Researcher: The target is a RelE/ParE family toxin from Longimicrobium sp., possibly one domain of a longer protein. Such toxins belong to toxin-antitoxin systems, where a partner antitoxin keeps them in check. The binder is a nanobody, numbered here straight along its chain.
Target sequence: MDDSVKVLTSPWYMLELRALPRDHQDQIQRKLIAFAAKGWSAAMADQTVKHLQDGIYELRVLAHGPAFRLLFFVVPGRRPRLIVVTTCAAKSLTLKRRLLDAEIRRAKGRRTAWMENDKKDEEGTDER
Starting nanobody: EVQLVESGGGLVQAGGSLRLSCVASGIFFYLYRLAWYRQPPGNERDWVATIIDERTRYADSVKGRFTVSRDNAKNTLYLQMNSLEPEDTATYYCWDRWRDIWGQGTLVTVSS
What does the binding site look like?

Modeller: It mixes three kinds of surface. Val7, Leu8, Leu32, Ile33, Leu82 and Trp114 offer greasy contacts. Lys6 and Arg78 are positively charged, while Asp118, Asp121, Glu122 and Asp126 are negatively charged. The nanobody meets them with all three of its binding loops, CDR1 to CDR3. Everything said here about structure or binding is a model's prediction, not an experimental finding.

Researcher: Take Tyr32Arg first. Binder Tyr32, in CDR1, packs against target Leu8, Leu82, Trp114 and Asp118, and hydrogen-bonds to Asp118. Does the variant hold on to the target more tightly?

Modeller: Seemingly not; its predicted grip loosens greatly, and the starting design remains the current lead. The model settles on no reliable placement, so there are no new contacts to read. Arginine could attract Asp118 by charge, but it probably cannot replace tyrosine's aromatic packing.

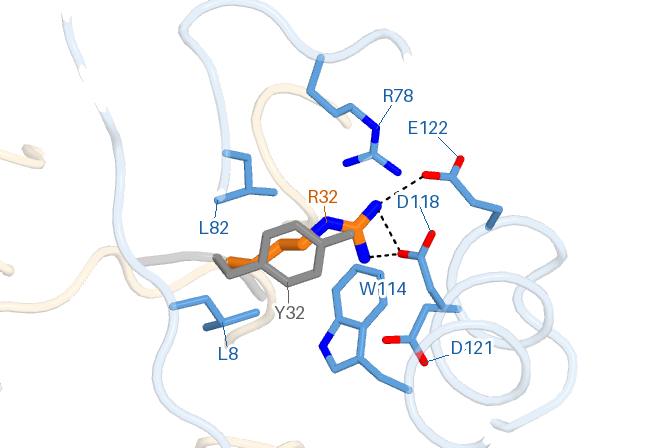
Tyr32Arg in close-up, old side chain gray and new one orange, with target residues including Leu8, Leu82, Trp114 and Asp118 in blue. Dashes in these pictures mark polar contacts in a single prediction; the text follows the consensus of the predictions, so the two can differ.

Researcher: Tyr32Trp keeps an aromatic ring at that position. Does it strengthen or weaken the complex with the target?

Modeller: It weakens it, by a large predicted margin, and the lead is unchanged. Again no dependable binding arrangement emerges. Tryptophan is bulkier and lacks tyrosine's hydroxyl, so a ring alone is probably not enough here.

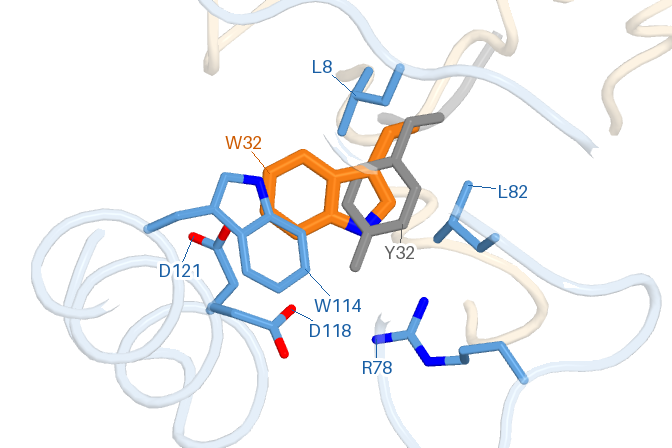
Tyr32Trp in close-up, with target residues Leu8, Leu82, Trp114 and Asp118 among those drawn.

Researcher: Next is Tyr30Trp, also in CDR1. Tyr30 packs on target Lys6 and Leu82, and its backbone hydrogen-bonds with the backbone of Val7. Where does the variant stand relative to the current lead?

Modeller: Far behind it in predicted binding, so Tyr30 stays. The modelled complex is too uncertain to show what Trp30 touches. The larger side chain may simply fit poorly between Lys6 and Leu82.

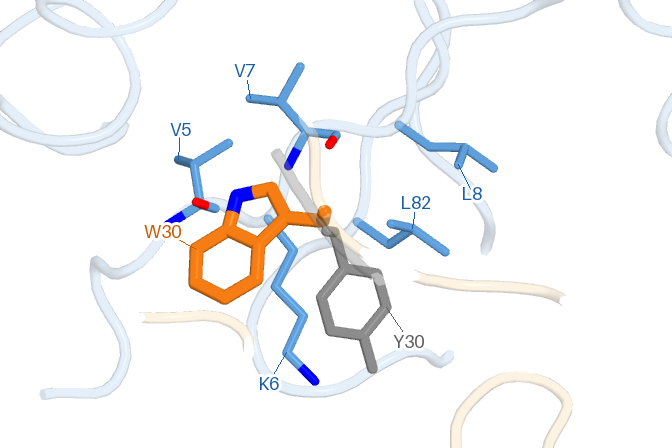
Tyr30Trp in close-up, with target residues Lys6, Val7, Leu8 and Leu82 among those drawn.

Researcher: Asp53Ser moves us to CDR2. Asp53 forms salt bridges with target Lys6 and Arg78. Should I prioritize this replacement?

Modeller: No, deprioritize it; predicted binding falls sharply, and Asp53 is kept. The model gives no trustworthy pose for the serine version. Serine is polar but uncharged, so it cannot form salt bridges with those two positive residues, which is the likely reason.

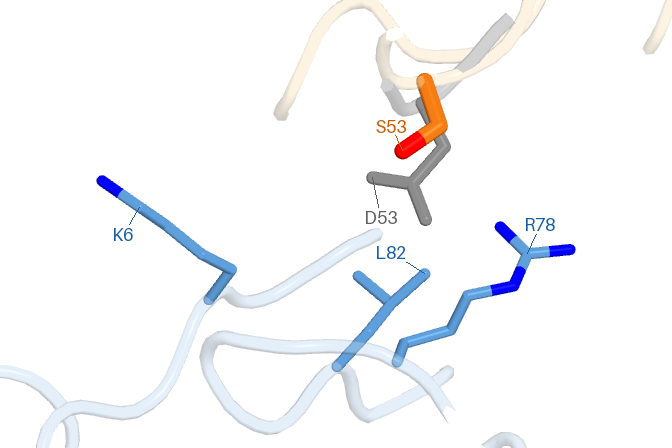
Asp53Ser in close-up, with target residues Lys6, Arg78 and Leu82.

Researcher: Back to CDR1 with Tyr32Thr, which swaps the ring for a small side chain with a hydroxyl. Is it affinity-enhancing, affinity-reducing or neutral?

Modeller: Affinity-reducing, and strongly so by prediction; the lead stands. No firm arrangement comes out of the model. Threonine can still hydrogen-bond, but it is too small to cover Leu8, Leu82 and Trp114 as tyrosine does. Across the three replacements, position 32 appears to need both the ring and the hydroxyl.

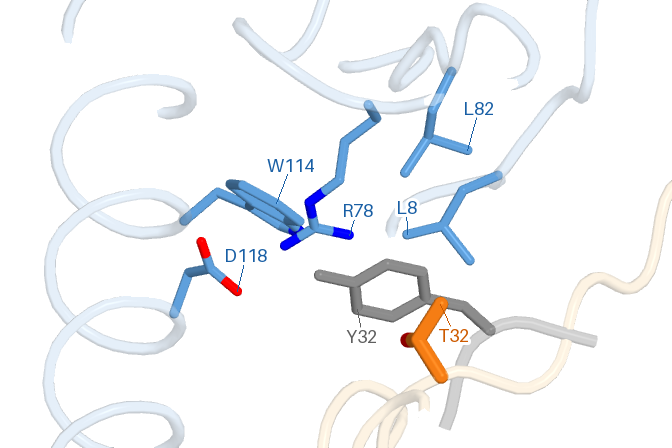
Tyr32Thr in close-up, with target residues Leu8, Arg78, Leu82, Trp114 and Asp118.

Researcher: In CDR2, Glu54 makes a salt bridge with target Lys6. What does Glu54Arg do to binding?

Modeller: It is predicted to impair it, though less drastically than the losses so far, and Glu54 stays. Arg54 only grazes Arg79. Asp53 loses its salt bridge with Lys6, and Tyr37 its hydrogen bond to the backbone of Asp126. A positive side chain probably suits this positively charged patch badly.

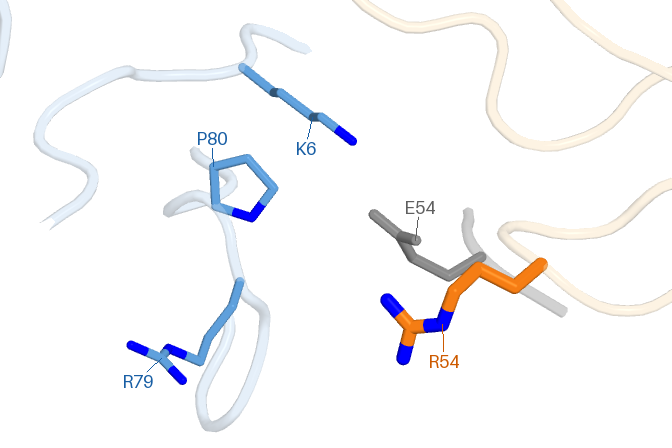
Glu54Arg in close-up, with target residues Lys6, Arg79 and Pro80.

Researcher: Trp95Tyr is in CDR3. Trp95 makes only light contact with target Asp126. Does the variant hold on more tightly?

Modeller: Seemingly not; the predicted grip loosens, and Trp95 remains in the lead. Tyr95 has no lasting contact with the target, and Tyr37 again loses its hydrogen bond to the backbone of Asp126. With so little contact to begin with, these changes only partly explain the drop.

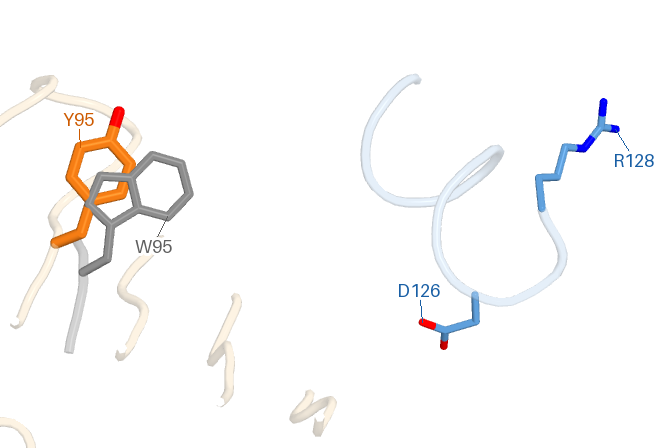
Trp95Tyr in close-up, with target residues Asp126 and Arg128.

Researcher: Trp98, also in CDR3, packs on target Ser10, Pro11 and Trp114, and its side chain hydrogen-bonds to the backbone of Thr9. Does Trp98Thr strengthen or weaken the complex?

Modeller: It weakens it, according to the model, so the lead keeps Trp98. Thr98 reaches nothing consistently. Tyr30 gains a hydrogen bond to Lys6 and packing on Leu8, but Tyr37 loses its bond to Asp126. The small threonine probably cannot replace tryptophan's broad aromatic surface.

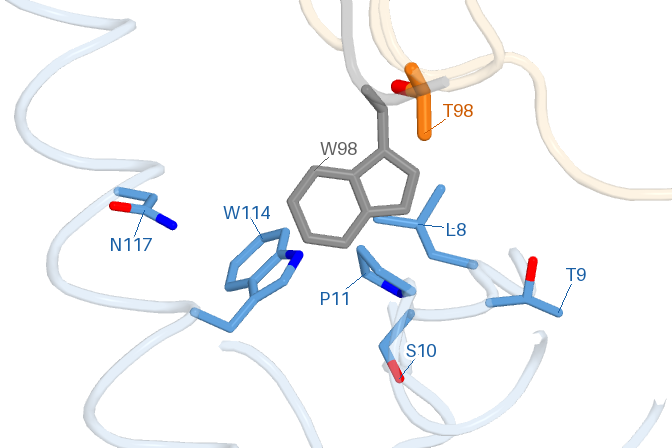
Trp98Thr in close-up, with target residues Thr9, Ser10, Pro11 and Trp114 among those drawn.

Researcher: Tyr30Glu puts a negative charge where Tyr30 packs on target Lys6 and Leu82. Where does it stand relative to the current lead?

Modeller: Well behind, by prediction, and nothing changes in the lead. The model cannot place the complex with confidence. Glutamate might attract Lys6, but a charged side chain is a poor match for greasy Leu82.

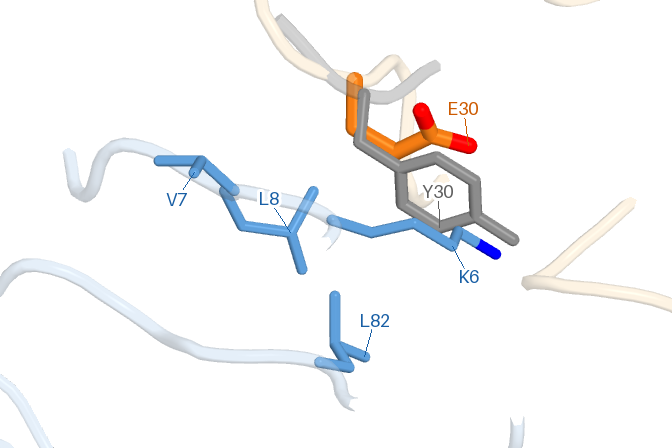
Tyr30Glu in close-up, with target residues Lys6, Val7, Leu8 and Leu82.

Researcher: Arg57Asn lies at the edge of CDR2's contacts, where Arg57 just brushes target Gly124. Should I prioritize it?

Modeller: No, deprioritize it; predicted binding falls, and Arg57 is retained. Asn57 merely brushes Thr125. Elsewhere, Phe29 no longer packs on Thr9, Tyr37 loses its bond to Asp126, and Arg55 loses its salt bridge with Glu122. Losing a positive charge near an acidic stretch may contribute, but the direct contacts are too slight to settle it.

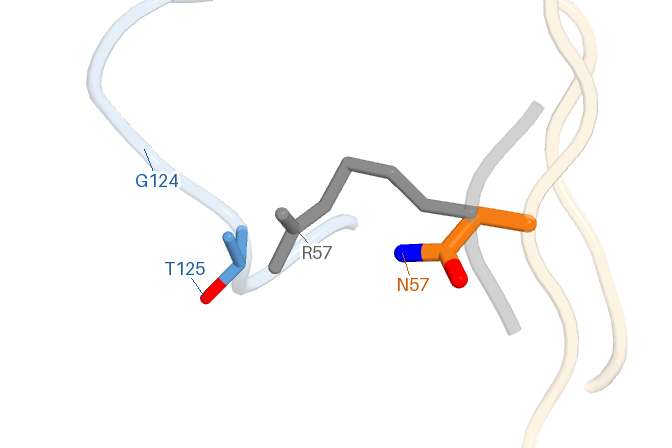
Arg57Asn in close-up, with target residues Gly124 and Thr125.

Researcher: How would you classify Tyr30Ile, which offers a greasy side chain to Lys6 and Leu82 but no ring?

Modeller: Affinity-reducing, with a large predicted loss, so Tyr30 remains. No convincing pose is available. Isoleucine could suit Leu82, yet it lacks tyrosine's aromatic ring and hydroxyl, so greasiness alone seems insufficient.

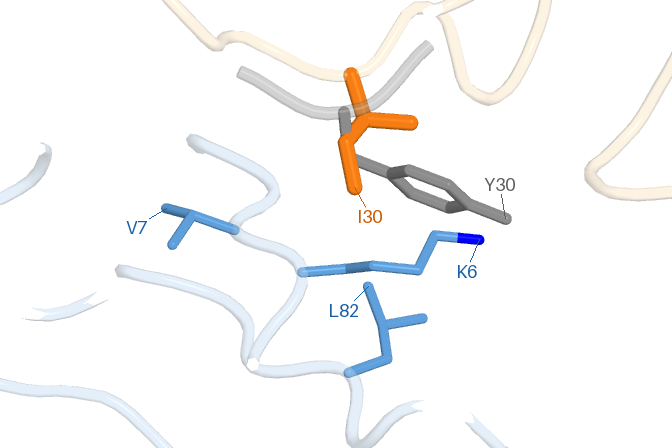
Tyr30Ile in close-up, with target residues Lys6, Val7 and Leu82.

Researcher: Ile52, in CDR2, packs on target Asp121. What does Ile52Thr do to binding?

Modeller: It is predicted to impair it, and the lead keeps Ile52. Thr52 has no stable contact. Glu54 gains a salt bridge with Arg78 and Trp95 packs on Asp126, but Phe29 loses Thr9, Tyr30 loses its backbone bond with Val7, and Asp53 loses Lys6. Threonine is probably too short to be useful here.

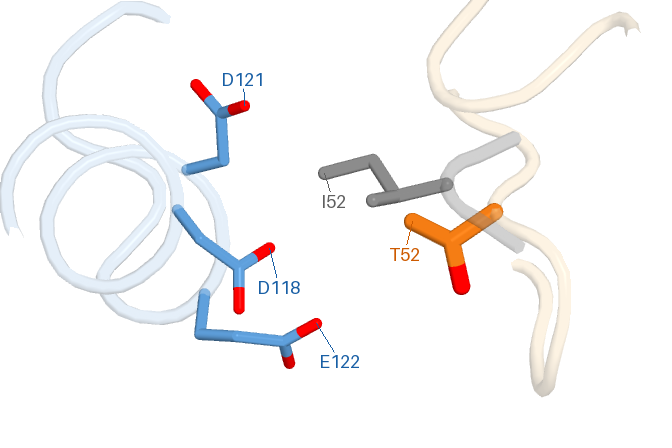
Ile52Thr in close-up, with target residues Asp118, Asp121 and Glu122.

Researcher: Tyr30Arg places a long positive side chain beside Lys6 and Leu82. Does it hold on more tightly?

Modeller: Seemingly not; the predicted grip is much looser, and the lead is untouched. The model offers no clear view of Arg30's surroundings. Repulsion from Lys6 is a likely problem. Since tryptophan, glutamate and isoleucine also fare badly here, the position seems to favor tyrosine itself.

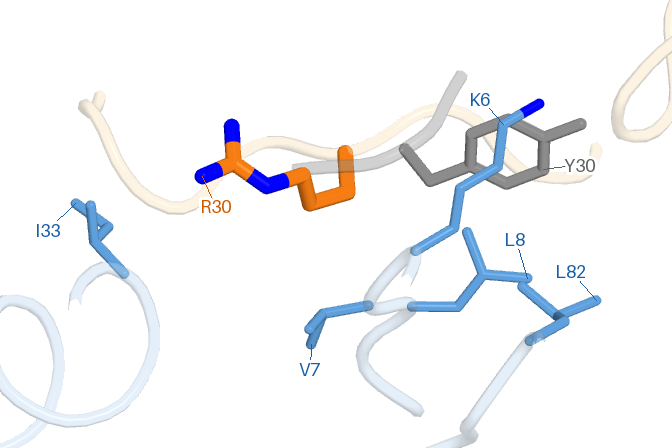
Tyr30Arg in close-up, with target residues Lys6, Val7, Leu8 and Leu82 among those drawn.

Researcher: In CDR3, Arg97 forms salt bridges with target Asp121 and Asp126. Does Arg97Leu strengthen or weaken the complex?

Modeller: It weakens it, with a large predicted drop, so Arg97 is kept. The leucine version yields no reliable arrangement. Leucine carries no charge and cannot pair with either aspartate, which probably matters.

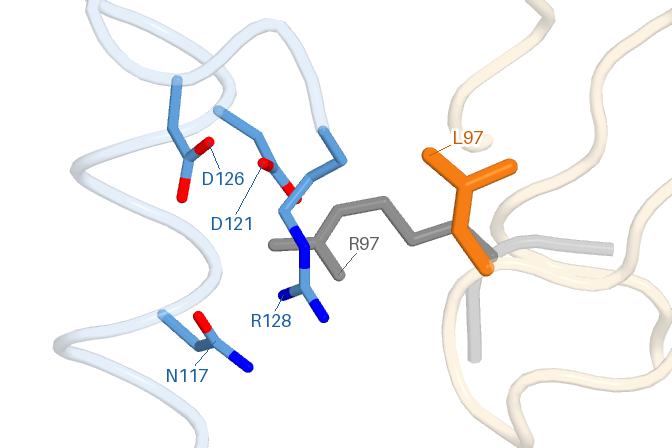
Arg97Leu in close-up, with target residues Asn117, Asp121, Asp126 and Arg128.

Researcher: Ile52Lys returns to the position that packs on Asp121, now with a long, positively charged side chain. Where does it stand relative to the current lead?

Modeller: Ahead of it in predicted binding, so Ile52Lys is carried forward as the new lead. Lys52 forms a salt bridge with Asp118, and its side chain hydrogen-bonds to that residue's backbone. Tyr37 loses its bond to Asp126. The new charge pairing is the likely benefit, and it is something neither isoleucine nor threonine could offer.

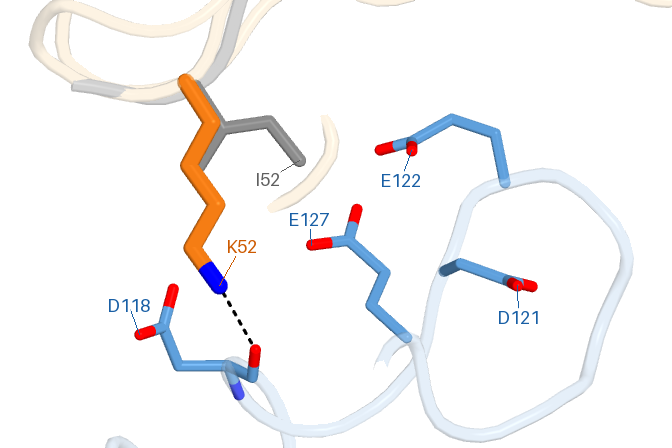
Ile52Lys in close-up, with target residues Asp118, Asp121, Glu122 and Glu127.

Researcher: On top of Lys52, consider Arg99Phe in CDR3. In this lead, Arg99 hydrogen-bonds to target Thr9, including its backbone, and packs on Pro11. Should I prioritize it?

Modeller: Yes, prioritize it; predicted binding rises, and Phe99 joins Lys52 in the current lead. Phe99 packs on Ser10, Pro11 and Met14, while neighboring Trp98 also packs on Leu8. The hydrogen bonds to Thr9 are given up, but the greasy aromatic ring probably suits Pro11 and Met14 better.

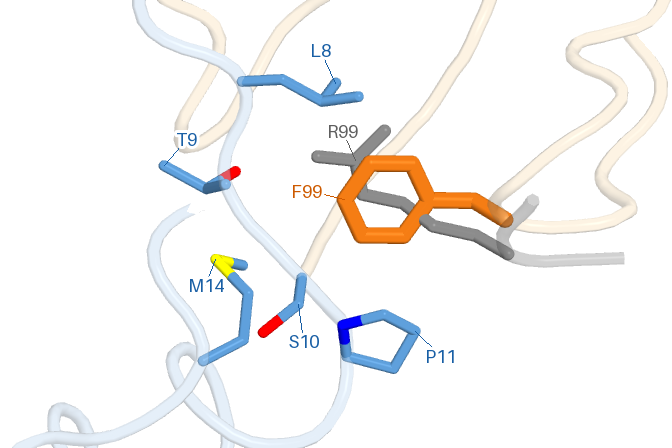
Arg99Phe in close-up, with target residues Leu8, Thr9, Ser10, Pro11 and Met14.

Researcher: Phe28Pro, in CDR1, changes a residue with no steady target contact. With Lys52 and Phe99 in place, is it enhancing, reducing or neutral?

Modeller: Affinity-reducing, with a large predicted loss; it is not carried forward. The model finds no dependable pose, and Phe28's contacts do not explain why. Proline restricts the backbone, so it may disturb the loop that holds Tyr30 and Tyr32.

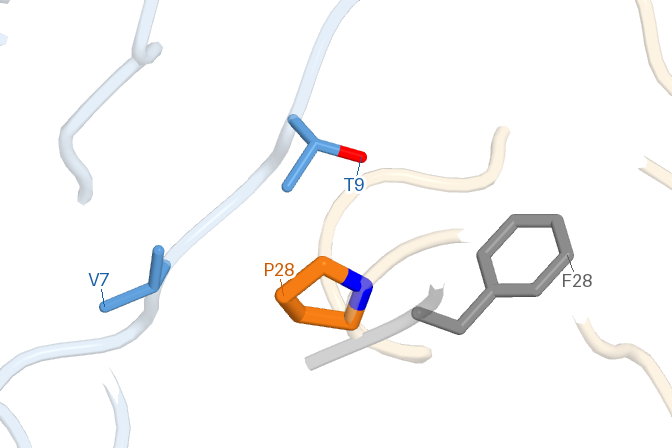
Phe28Pro in close-up, the variant laid onto the earlier design's pose, with target residues Val7 and Thr9.

Researcher: Which design stands best overall, then?

Modeller: The one carrying Ile52Lys and Arg99Phe. It is predicted to be far better than the start, with moderate confidence in its modelled interface.
Final nanobody: EVQLVESGGGLVQAGGSLRLSCVASGIFFYLYRLAWYRQPPGNERDWVATIKDERTRYADSVKGRFTVSRDNAKNTLYLQMNSLEPEDTATYYCWDRWFDIWGQGTLVTVSS

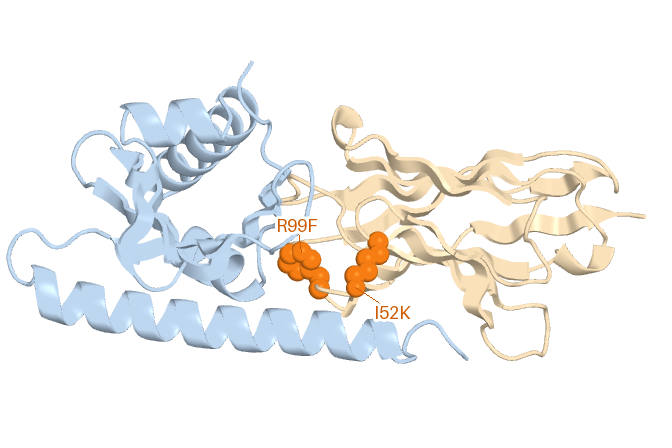
The whole final complex, target pale blue and binder pale orange, with the side chains that differ from the start as orange spheres.

Researcher: What does this target want from a binder?

Modeller: The predictions favor tyrosine at 30 and 32. Tyr30 lies over Lys6 and Leu82; Tyr32 covers Leu8, Leu82 and Trp114 while hydrogen-bonding to Asp118. Every replacement tried at either position loses heavily.

In CDR2, they favor negative side chains at 53 and 54, facing Lys6 and Arg78, and a long positive one at 52, reaching Asp118. Avoid removing the charge at 53, reversing it at 54, or shortening 52 to threonine.

In CDR3, they favor large aromatics at 98 and 99, over the surface around Ser10, Pro11 and Met14. Arg97 also looks worth keeping, with a caveat: its replacement was tried only in the starting design, and its salt bridges are not among the final design's main contacts.

Finally, treat quiet positions with care. Changes at 28, 57 and 95 all lower predicted binding, although those residues touch the target lightly or not at all, and the contacts do not fully say why.